# Mutating a nanobody against a lipocalin-like protein

The target is a lipocalin-like domain-containing protein from *Simonsiella muelleri*.

Target sequence: MVKNFTLLTLFSVLLTACGTPSTSSSNTPKNTRLTESHFLGKWLITEGSTPACQEITTFLPNRTWIISSNKSRTAGIWSFNDKTQKLTMQFTSSNLQANCEGDKLDANDFNQIKGIDAVHAVRVTPQGLFVETLDANGKPNNDSYHLQKLP

Starting nanobody, numbered sequentially: QVQLQESGGGLVQAGDSLRLSCAASGRSFRLKTLGWFRQAPGKEREFVAGIVRRFNFTHYADFVKGRFTISRDNVKNTVYLQMNSLKPEDTAVYYCAAARKLTVSFIEEKLDYWGQGTQVTVSS

The predicted pose of the binder on its target:
């Protein structure tokens, strides 16, 4: 009789341990190595998009990428380093047209960001990719977003 | 609408560090431009530091001289100002400000939302 209560106590400890691992472990996506081809195509930037107002980034084979939203087109260059697993992007041009929220990037503001390399860590998620901007020391600056693949 | 609430101000000694926080609340926000300003007694409000989403762009006023660092936490919808090597000249009310629109000029007329401010006092 007493030994059965001891086994029930061990089950309670195991349930506590199960809760802790499931809380901390399930979303460590760094296991999948990416290649440049994984990026090619159209992606929805989910943290700025609604069904009525979408922000789309497109990676092209010729190192060109484009952010588009309504009439706005802002383009740049991209590369992915397979060894470091880092995505690098920079802006090169913009049509300076309004996005679907009516926001415009004025020419003086664009000239200040043009040509600046933005380096990112990238991880695979169940929904697509998680992209995290890095500072000059290679540390996350907590400016992150998700990409969901589009047909 | 969006509301900004600063915290973390107080009285410190010269050479100390302090971290200010600015929490954003209200409607769903994806604020593209965030900044810190300060106003010392009898002076005009002045820019301190700014950060722009997605462009890895930060800008600091010249008087910062590497002592302050702006950062953001998108999960908490919070922006921070880490202030190191504080001087009596840093004594001011510190304001958080933000815009939905992208700007890297950080002029007050382009910032749509302002906090109430938090007092920082640096004694010698």
């Amino acid at each position: 009789m007493v030994k059965n209560f001891t086994l029930l106590t061990l089950f309670s400890v195991l349930l506590t341990a199960c809760g802790t691992p499931s809380t901390s472990s399930s979303n460590t996506p760094k296991n999948t190595r990416l290649t440049e081809s994984h990026f090619l195509g159209k992606w929805l930037i989910t943290e700025g998009s609604t069904p009525a107002c979408q922000e789309i980034t497109t990676f092209l084979p010729n190192r060109t990428w484009i952010i588009s939203s309504n009439k706005s087109r802002t383009a740049g260059i991209w590369s992915f380093n397979d060894k470091t697993q880092k995505l690098t992007m920079q802006f090169t041009s913009s049509n300076l047209q309004a996005n679907c929220e009516g926001d415009k990037l004025d020419a003086n503001d664009f000239n200040q960001i043009k040509g600046i390399d933005a380096v990112h860590a990238v991880r695979v998620t169940p929904q697509g990719l998680f992209v995290e901007t890095l500072d000059a020391n290679g540390k996350p600056n907590n400016d992150s977003y998700h990409l969901q693949k589009l047909p | 609408q969006v509301q900004l609430q600063e915290s973390g101000g107080g009285l410190v000694q010269a050479g100390d560090s302090l971290r200010l926080s600015c929490a954003a609340s209200g409607r769903s926000f994806r604020l593209k431009t965030l900044g810190w300003f300060r106003q010392a007694p009898g002076k005009e409000r002045e820019f301190v530091a700014g950060i722009v989403r997605r462009f890895n762009f930060t800008h600091y006023a010249d008087f910062v001289k590497g002592r302050f660092t702006i950062s953001r936490d998108n999960v908490k919808n919070t922006v921070y100002l880490q202030m190191n090597s504080l001087k009596p000249e840093d004594t001011a009310v510190y304001y958080c400000a933000a815009a939905r629109k992208l700007t890297v000029s950080f002029i007050e007329e382009k910032l749509d939302y302002w906090g109430q401010g938090t007092q920082v006092t640096v004694s010698s």

All structures and mutation effects here come from computational prediction, not from measurement.

## Round 1

Val52→Thr + Arg100→Gly increases predicted affinity, and the variant becomes the parent sequence. Before and after, CDR2 position 52 only grazes target Asp143, and CDR3 position 100 only grazes target Asp103. The nanobody shifts, and its framework Asn74 gains a hydrogen bond to Asp143, so the benefit may be indirect.

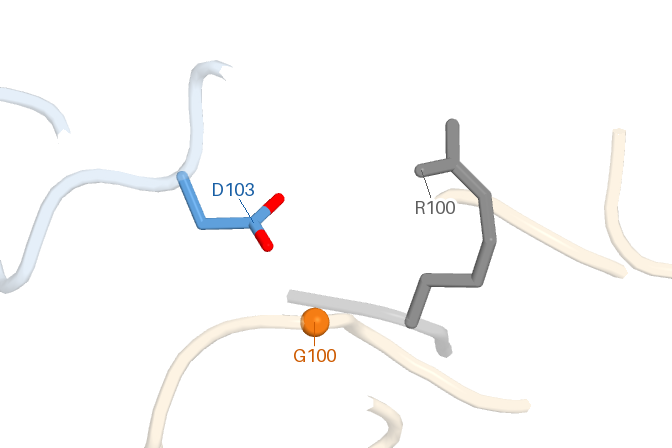
Arg100→Gly beside target Asp103, with the old side chain gray, the new one orange and target residues blue. Dashes in these pictures mark polar contacts in a single prediction; the discussion ignores those that don't recur across predictions.

## Round 2

Phe29→Asp + Gly100→Met + Lys110→Asn brings a large predicted loss and is discarded. The nanobody docks differently, with no steady contact at any mutated position. CDR1 Phe29 had rested against target Glu47 and Gly48, while CDR3 Lys110 formed salt bridges with target Asp106 and Asp109. Adding negative charge and removing positive charge probably both suit this acidic surface poorly.

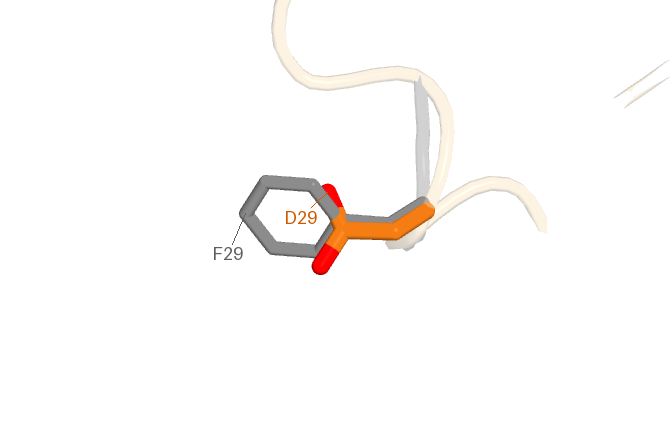
Phe29→Asp, with the old binder overlaid on the new placement and no target residue close enough to draw.

## Round 3

Arg53→Asn makes predicted binding far weaker, so the parent sequence stays. In CDR2, Arg53 forms a salt bridge with target Glu55 and lies against target Asp143. The variant cannot be placed reliably, suggesting that a short, neutral amide lacks the reach and charge needed here.

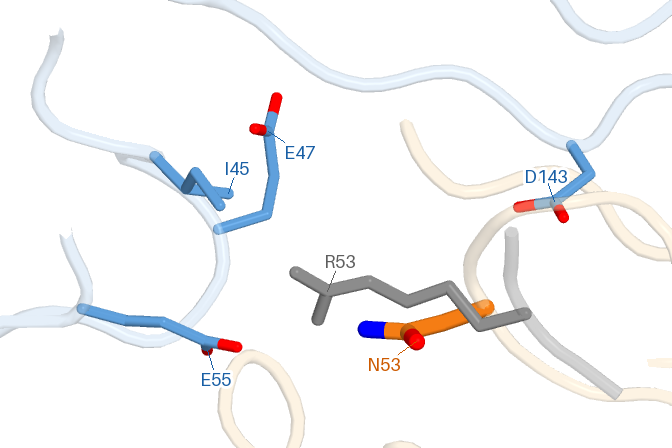
Arg53→Asn with target Ile45, Glu47, Glu55 and Asp143.

## Round 4

Asn56→Arg ranks worse and is dropped. CDR2 Asn56 lightly touches target residues 133–136 and Asn141, whereas arginine lies against target Asp143 and Tyr145. The nanobody shifts: its Lys32 gains a salt bridge to target Asp103, but its Arg27 loses one to target Glu101. The long side chain seems not to fit asparagine's place.

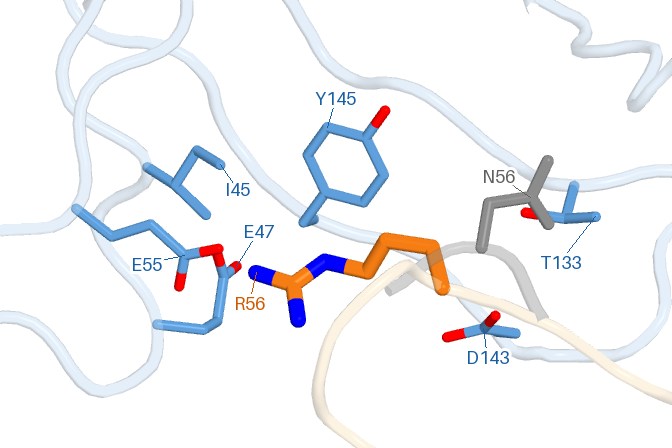
Asn56→Arg, with the old binder overlaid on the new placement, near target Thr133, Asp143 and Tyr145.

## Round 5

Phe29→Asn + Lys101→Asp + Thr103→Asn gives a predicted gain, and all three are carried forward. Binder Asn29 keeps contact with target Glu47 but not Gly48. In CDR3, Asp101 adds target Leu105 to an existing contact with Lys104, whose positive charge may favor aspartate over lysine. Binder Asn103 only brushes target Asp109, to which threonine had hydrogen-bonded. The nanobody also shifts, bringing its Phe55 against target Ile116. No single mutation can take the credit.

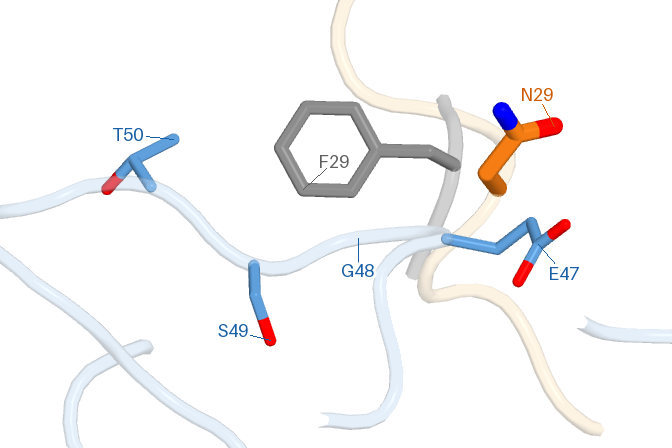
Phe29→Asn beside target Glu47, Gly48, Ser49 and Thr50.

## Round 6

With Val104→Leu, predicted affinity decreases sharply, and valine stays. CDR3 Val104 nestles against target Asp109, Gln112 and Ile113, and its backbone hydrogen-bonds to Asp109. The leucine variant has no dependable docking. Both side chains are hydrophobic, so the likely problem is leucine's extra length or different branching.

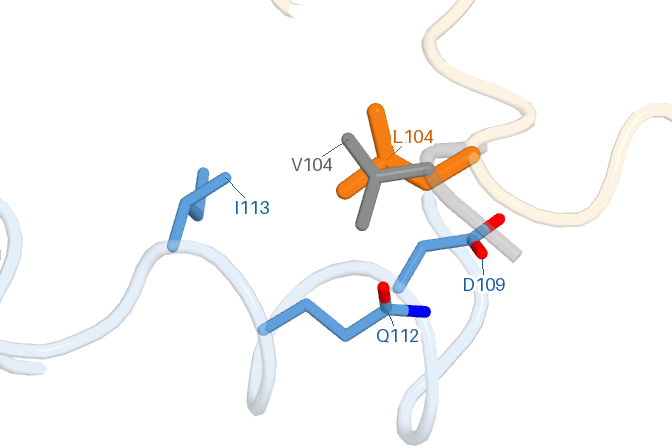
Val104→Leu with target Asp109, Gln112 and Ile113.

## Round 7

Asn56→Leu is a poorer predicted binder and is set aside. In the current parent sequence, Asn56 sits against target Leu134 and Asp135 and hydrogen-bonds to target Asn141. Leucine keeps only a packing contact with Asn141, and the nanobody shifts, breaking the salt bridge from its Arg30 to target Asp103. Though similar in size, leucine cannot supply the amide's hydrogen bond, which may explain the loss.

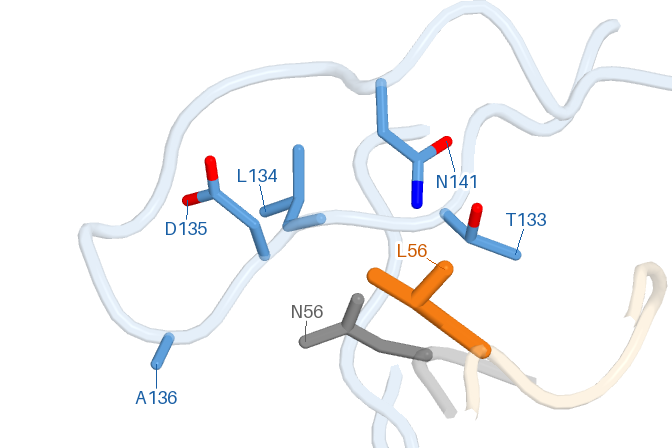
Asn56→Leu near target Leu134, Asp135 and Asn141.

## Round 8

Phe55→Val + Gly100→Asp ranks far worse and is not kept. CDR2 Phe55 covers a hydrophobic patch formed by target Phe91, Ile113, Ile116 and Ala118. The variant finds no convincing placement. Valine may be too small for the patch, or the new aspartate may repel target Asp103.

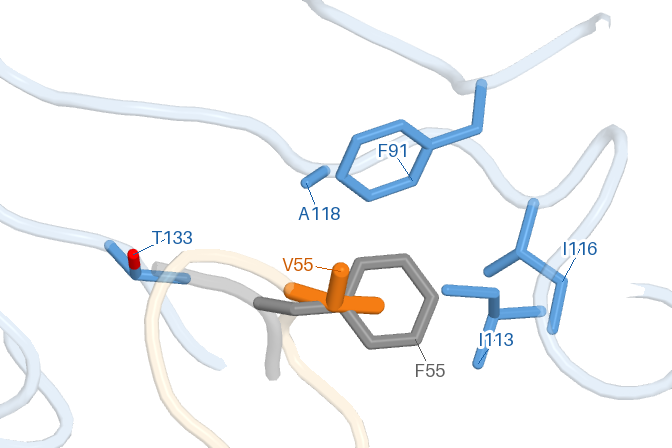
Phe55→Val against target Phe91, Ile113, Ile116 and Ala118.

## Round 9

Phe55→Ile strengthens predicted binding and joins the parent sequence. Isoleucine touches the same hydrophobic target residues as phenylalanine, so these contacts alone do not explain the gain; its branched shape may fit more snugly. Elsewhere, binder Arg30 gains a backbone hydrogen bond with target Glu47, while binder Arg27 loses its bond to target Gly48.

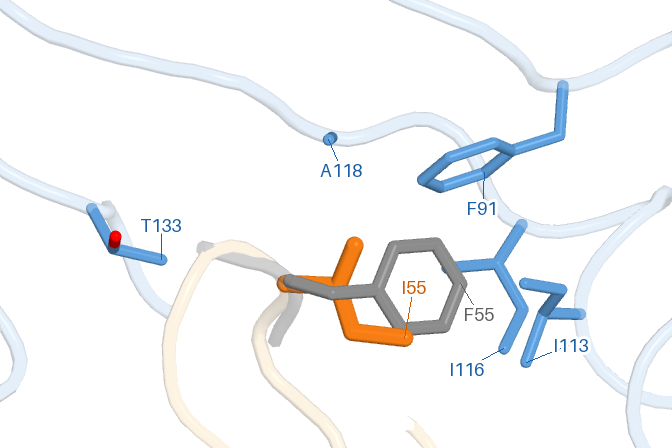
Phe55→Ile against target Phe91, Ile113, Ile116 and Ala118.

## Round 10

Gly100→Arg + Leu102→Gly causes a steep predicted loss, leaving the parent sequence unchanged. Binder Arg100 gains a salt bridge to target Asp103 and a hydrogen bond to the backbone of target Glu101. However, glycine gives up the hydrophobic contact of CDR3 Leu102 with target Phe91 and Ile113. The nanobody shifts, and CDR1 loses contacts with target Glu47 and Thr50. The new polar bonds apparently cannot compensate.

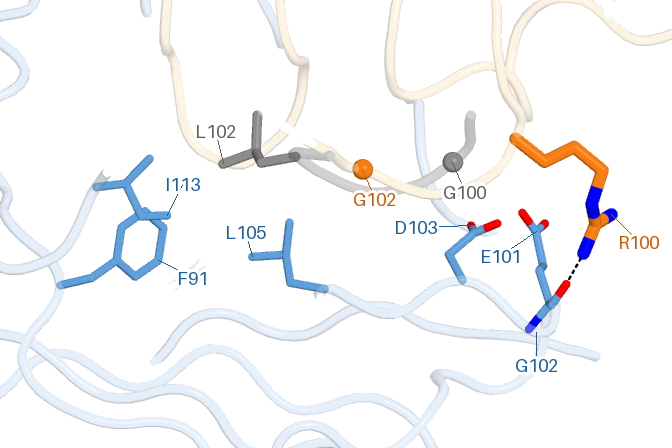
Leu102→Gly and Gly100→Arg with target Phe91, Glu101, Asp103 and Ile113.

## Round 11

Gly100→Arg + Leu102→Ile + Asn103→Thr yields a much poorer predicted binder and is discarded. Binder Ile102 meets target Leu105 instead of Phe91 and Ile113. Binder Asn103 now hydrogen-bonds to target Asp109 and the Lys104 backbone, and threonine keeps only the Asp109 bond. Binder Arg100 pairs with target Asp103 while binder Arg30 loses that salt bridge, hinting that the arginines compete.

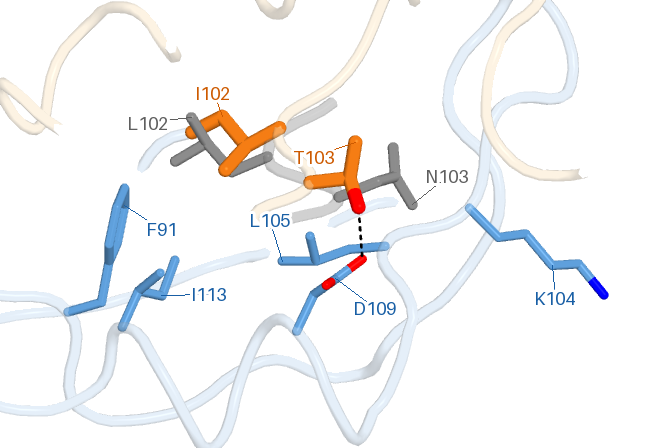
Leu102→Ile and Asn103→Thr with target Phe91, Lys104, Leu105, Asp109 and Ile113.

## Round 12

For Arg53→Leu + Gly100→Arg, predicted binding is far weaker, and neither is kept. Leucine still touches target Asp143 but loses arginine's salt bridge to it and hydrogen bond to the target Ser144 backbone. Binder Arg100 again pairs with target Asp103, and CDR1 contacts rearrange as the nanobody shifts. Together with round 3, this suggests that position 53 needs its charge, although Arg100 may share the blame.

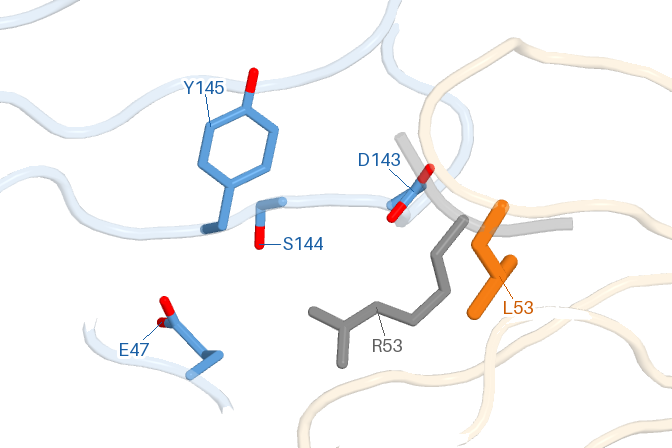
Arg53→Leu near target Glu47, Asp143, Ser144 and Tyr145.

## Round 13

Arg30→Glu + Ile55→Trp greatly decreases predicted affinity and is dropped. The variant's placement is too uncertain to assign contacts. CDR1 Arg30 lies against target Glu101 and pairs with target Asp103, so glutamate plausibly turns attraction into repulsion. Tryptophan may also be too bulky for the patch that binder Ile55 occupies.

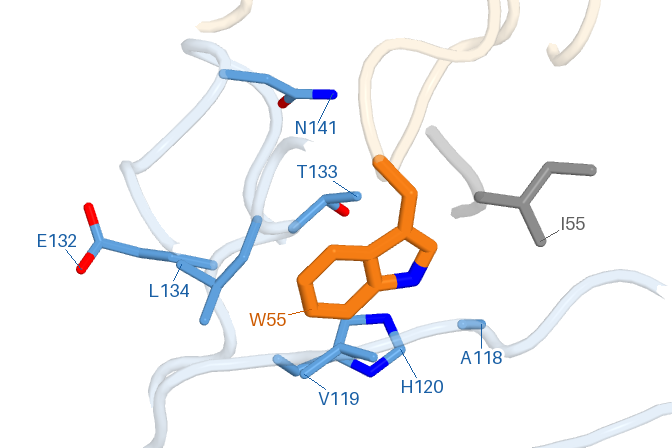
Ile55→Trp, with the variant overlaid on the earlier design's placement, near target Ala118, His120, Thr133 and Leu134.

## Round 14

Asn56→Thr + Asp101→His ranks worse, so the parent sequence stands. Binder Thr56 hydrogen-bonds to target Asn141 and Asp143 but leaves Leu134 and Asp135. Binder His101 keeps target Lys104 but loses Leu105. Nearby in CDR2, Arg54 loses contacts with target Ile45 and His120. Hydrogen bonding at position 56 may matter less than asparagine's overall fit, though histidine could also be responsible.

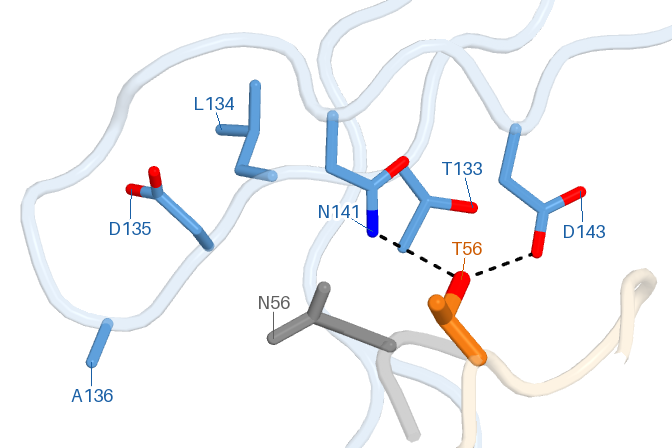
Asn56→Thr near target Leu134, Asp135, Asn141 and Asp143.

## Round 15

Phe57→Ile + Gly100→Ala produces a predicted loss and is not carried forward. CDR2 Phe57 rests on target Ile116, whereas isoleucine only skims Ile113 and Ile116. Binder Ala100 makes closer contact with target Asp103 than glycine does. The aromatic ring's reach may be what is missing, but neither mutation is tested alone.

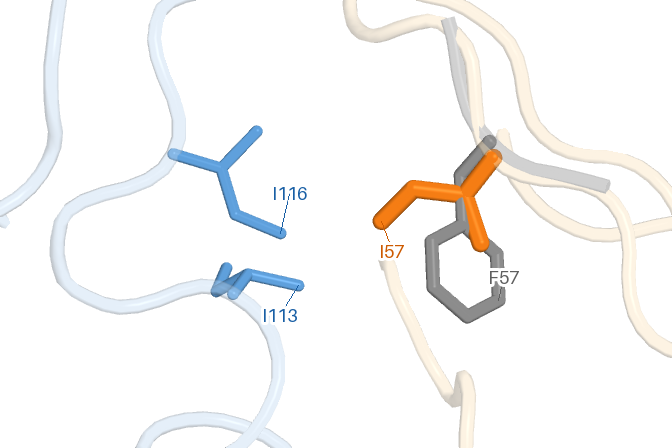
Phe57→Ile beside target Ile113 and Ile116.

## Round 16

Ile55→Phe + Asp101→Lys makes predicted binding much weaker and is discarded. No reliable complex emerges, whereas the parent sequence holds Ile55 on the target's hydrophobic patch and Asp101 against target Lys104 and Leu105. Lysine may be repelled by Lys104. Yet both restored residues occur in earlier designs that dock, so their effect probably depends on the surrounding sequence.

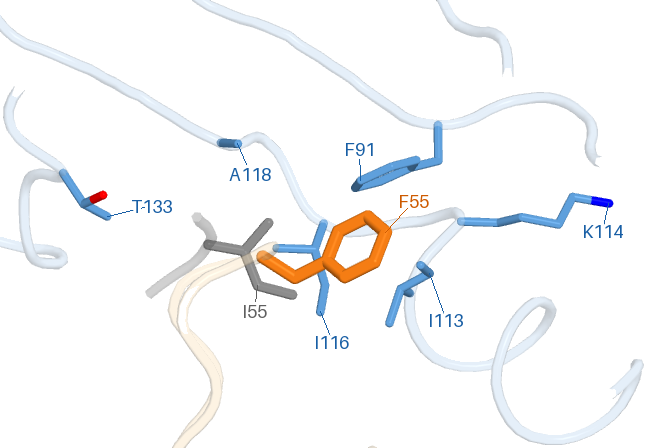
Ile55→Phe, with the variant overlaid on the earlier design's placement, near target Phe91, Ile113, Ile116 and Ala118.

## The final design

The best design comes from round 9 and carries Phe29→Asn + Val52→Thr + Phe55→Ile + Arg100→Gly + Lys101→Asp + Thr103→Asn. It ranks far better than the starting nanobody, with a confidently predicted interface.

Final sequence: QVQLQESGGGLVQAGDSLRLSCAASGRSNRLKTLGWFRQAPGKEREFVAGITRRINFTHYADFVKGRFTISRDNVKNTVYLQMNSLKPEDTAVYYCAAAGDLNVSFIEEKLDYWGQGTQVTVSS

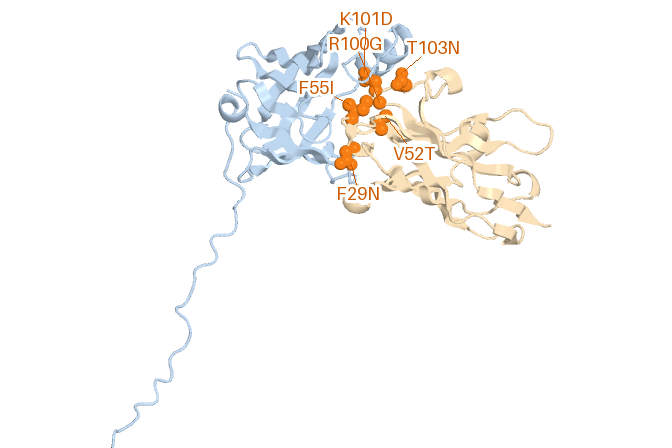
The final complex, with the target pale blue, the binder pale orange and side chains that differ from the start as orange spheres.

## What the predictions favor

The target's hydrophobic patch around Phe91, Ile113 and Ile116 favors closely fitting nonpolar side chains. Single mutations support binder Ile55 over phenylalanine and Val104 over leucine; combined mutations suggest keeping Phe57 and Leu102.

The surrounding acidic residues favor positive partners. Binder Arg53, which pairs with target Asp143, has the clearest support. Binder Arg27, Arg30, Lys32, Arg54 and Lys110 also form salt bridges. Small polar residues suit the remaining sites: binder Asn56 by target Asn141, Asn103 by target Asp109, and Asp101 by target Lys104.

The predictions argue against removing those positive charges, replacing binder Asn56 or enlarging Val104. Glycine appears the safest choice at binder position 100: every variant replacing it ranks worse, even with a new salt bridge, although each also carries other mutations.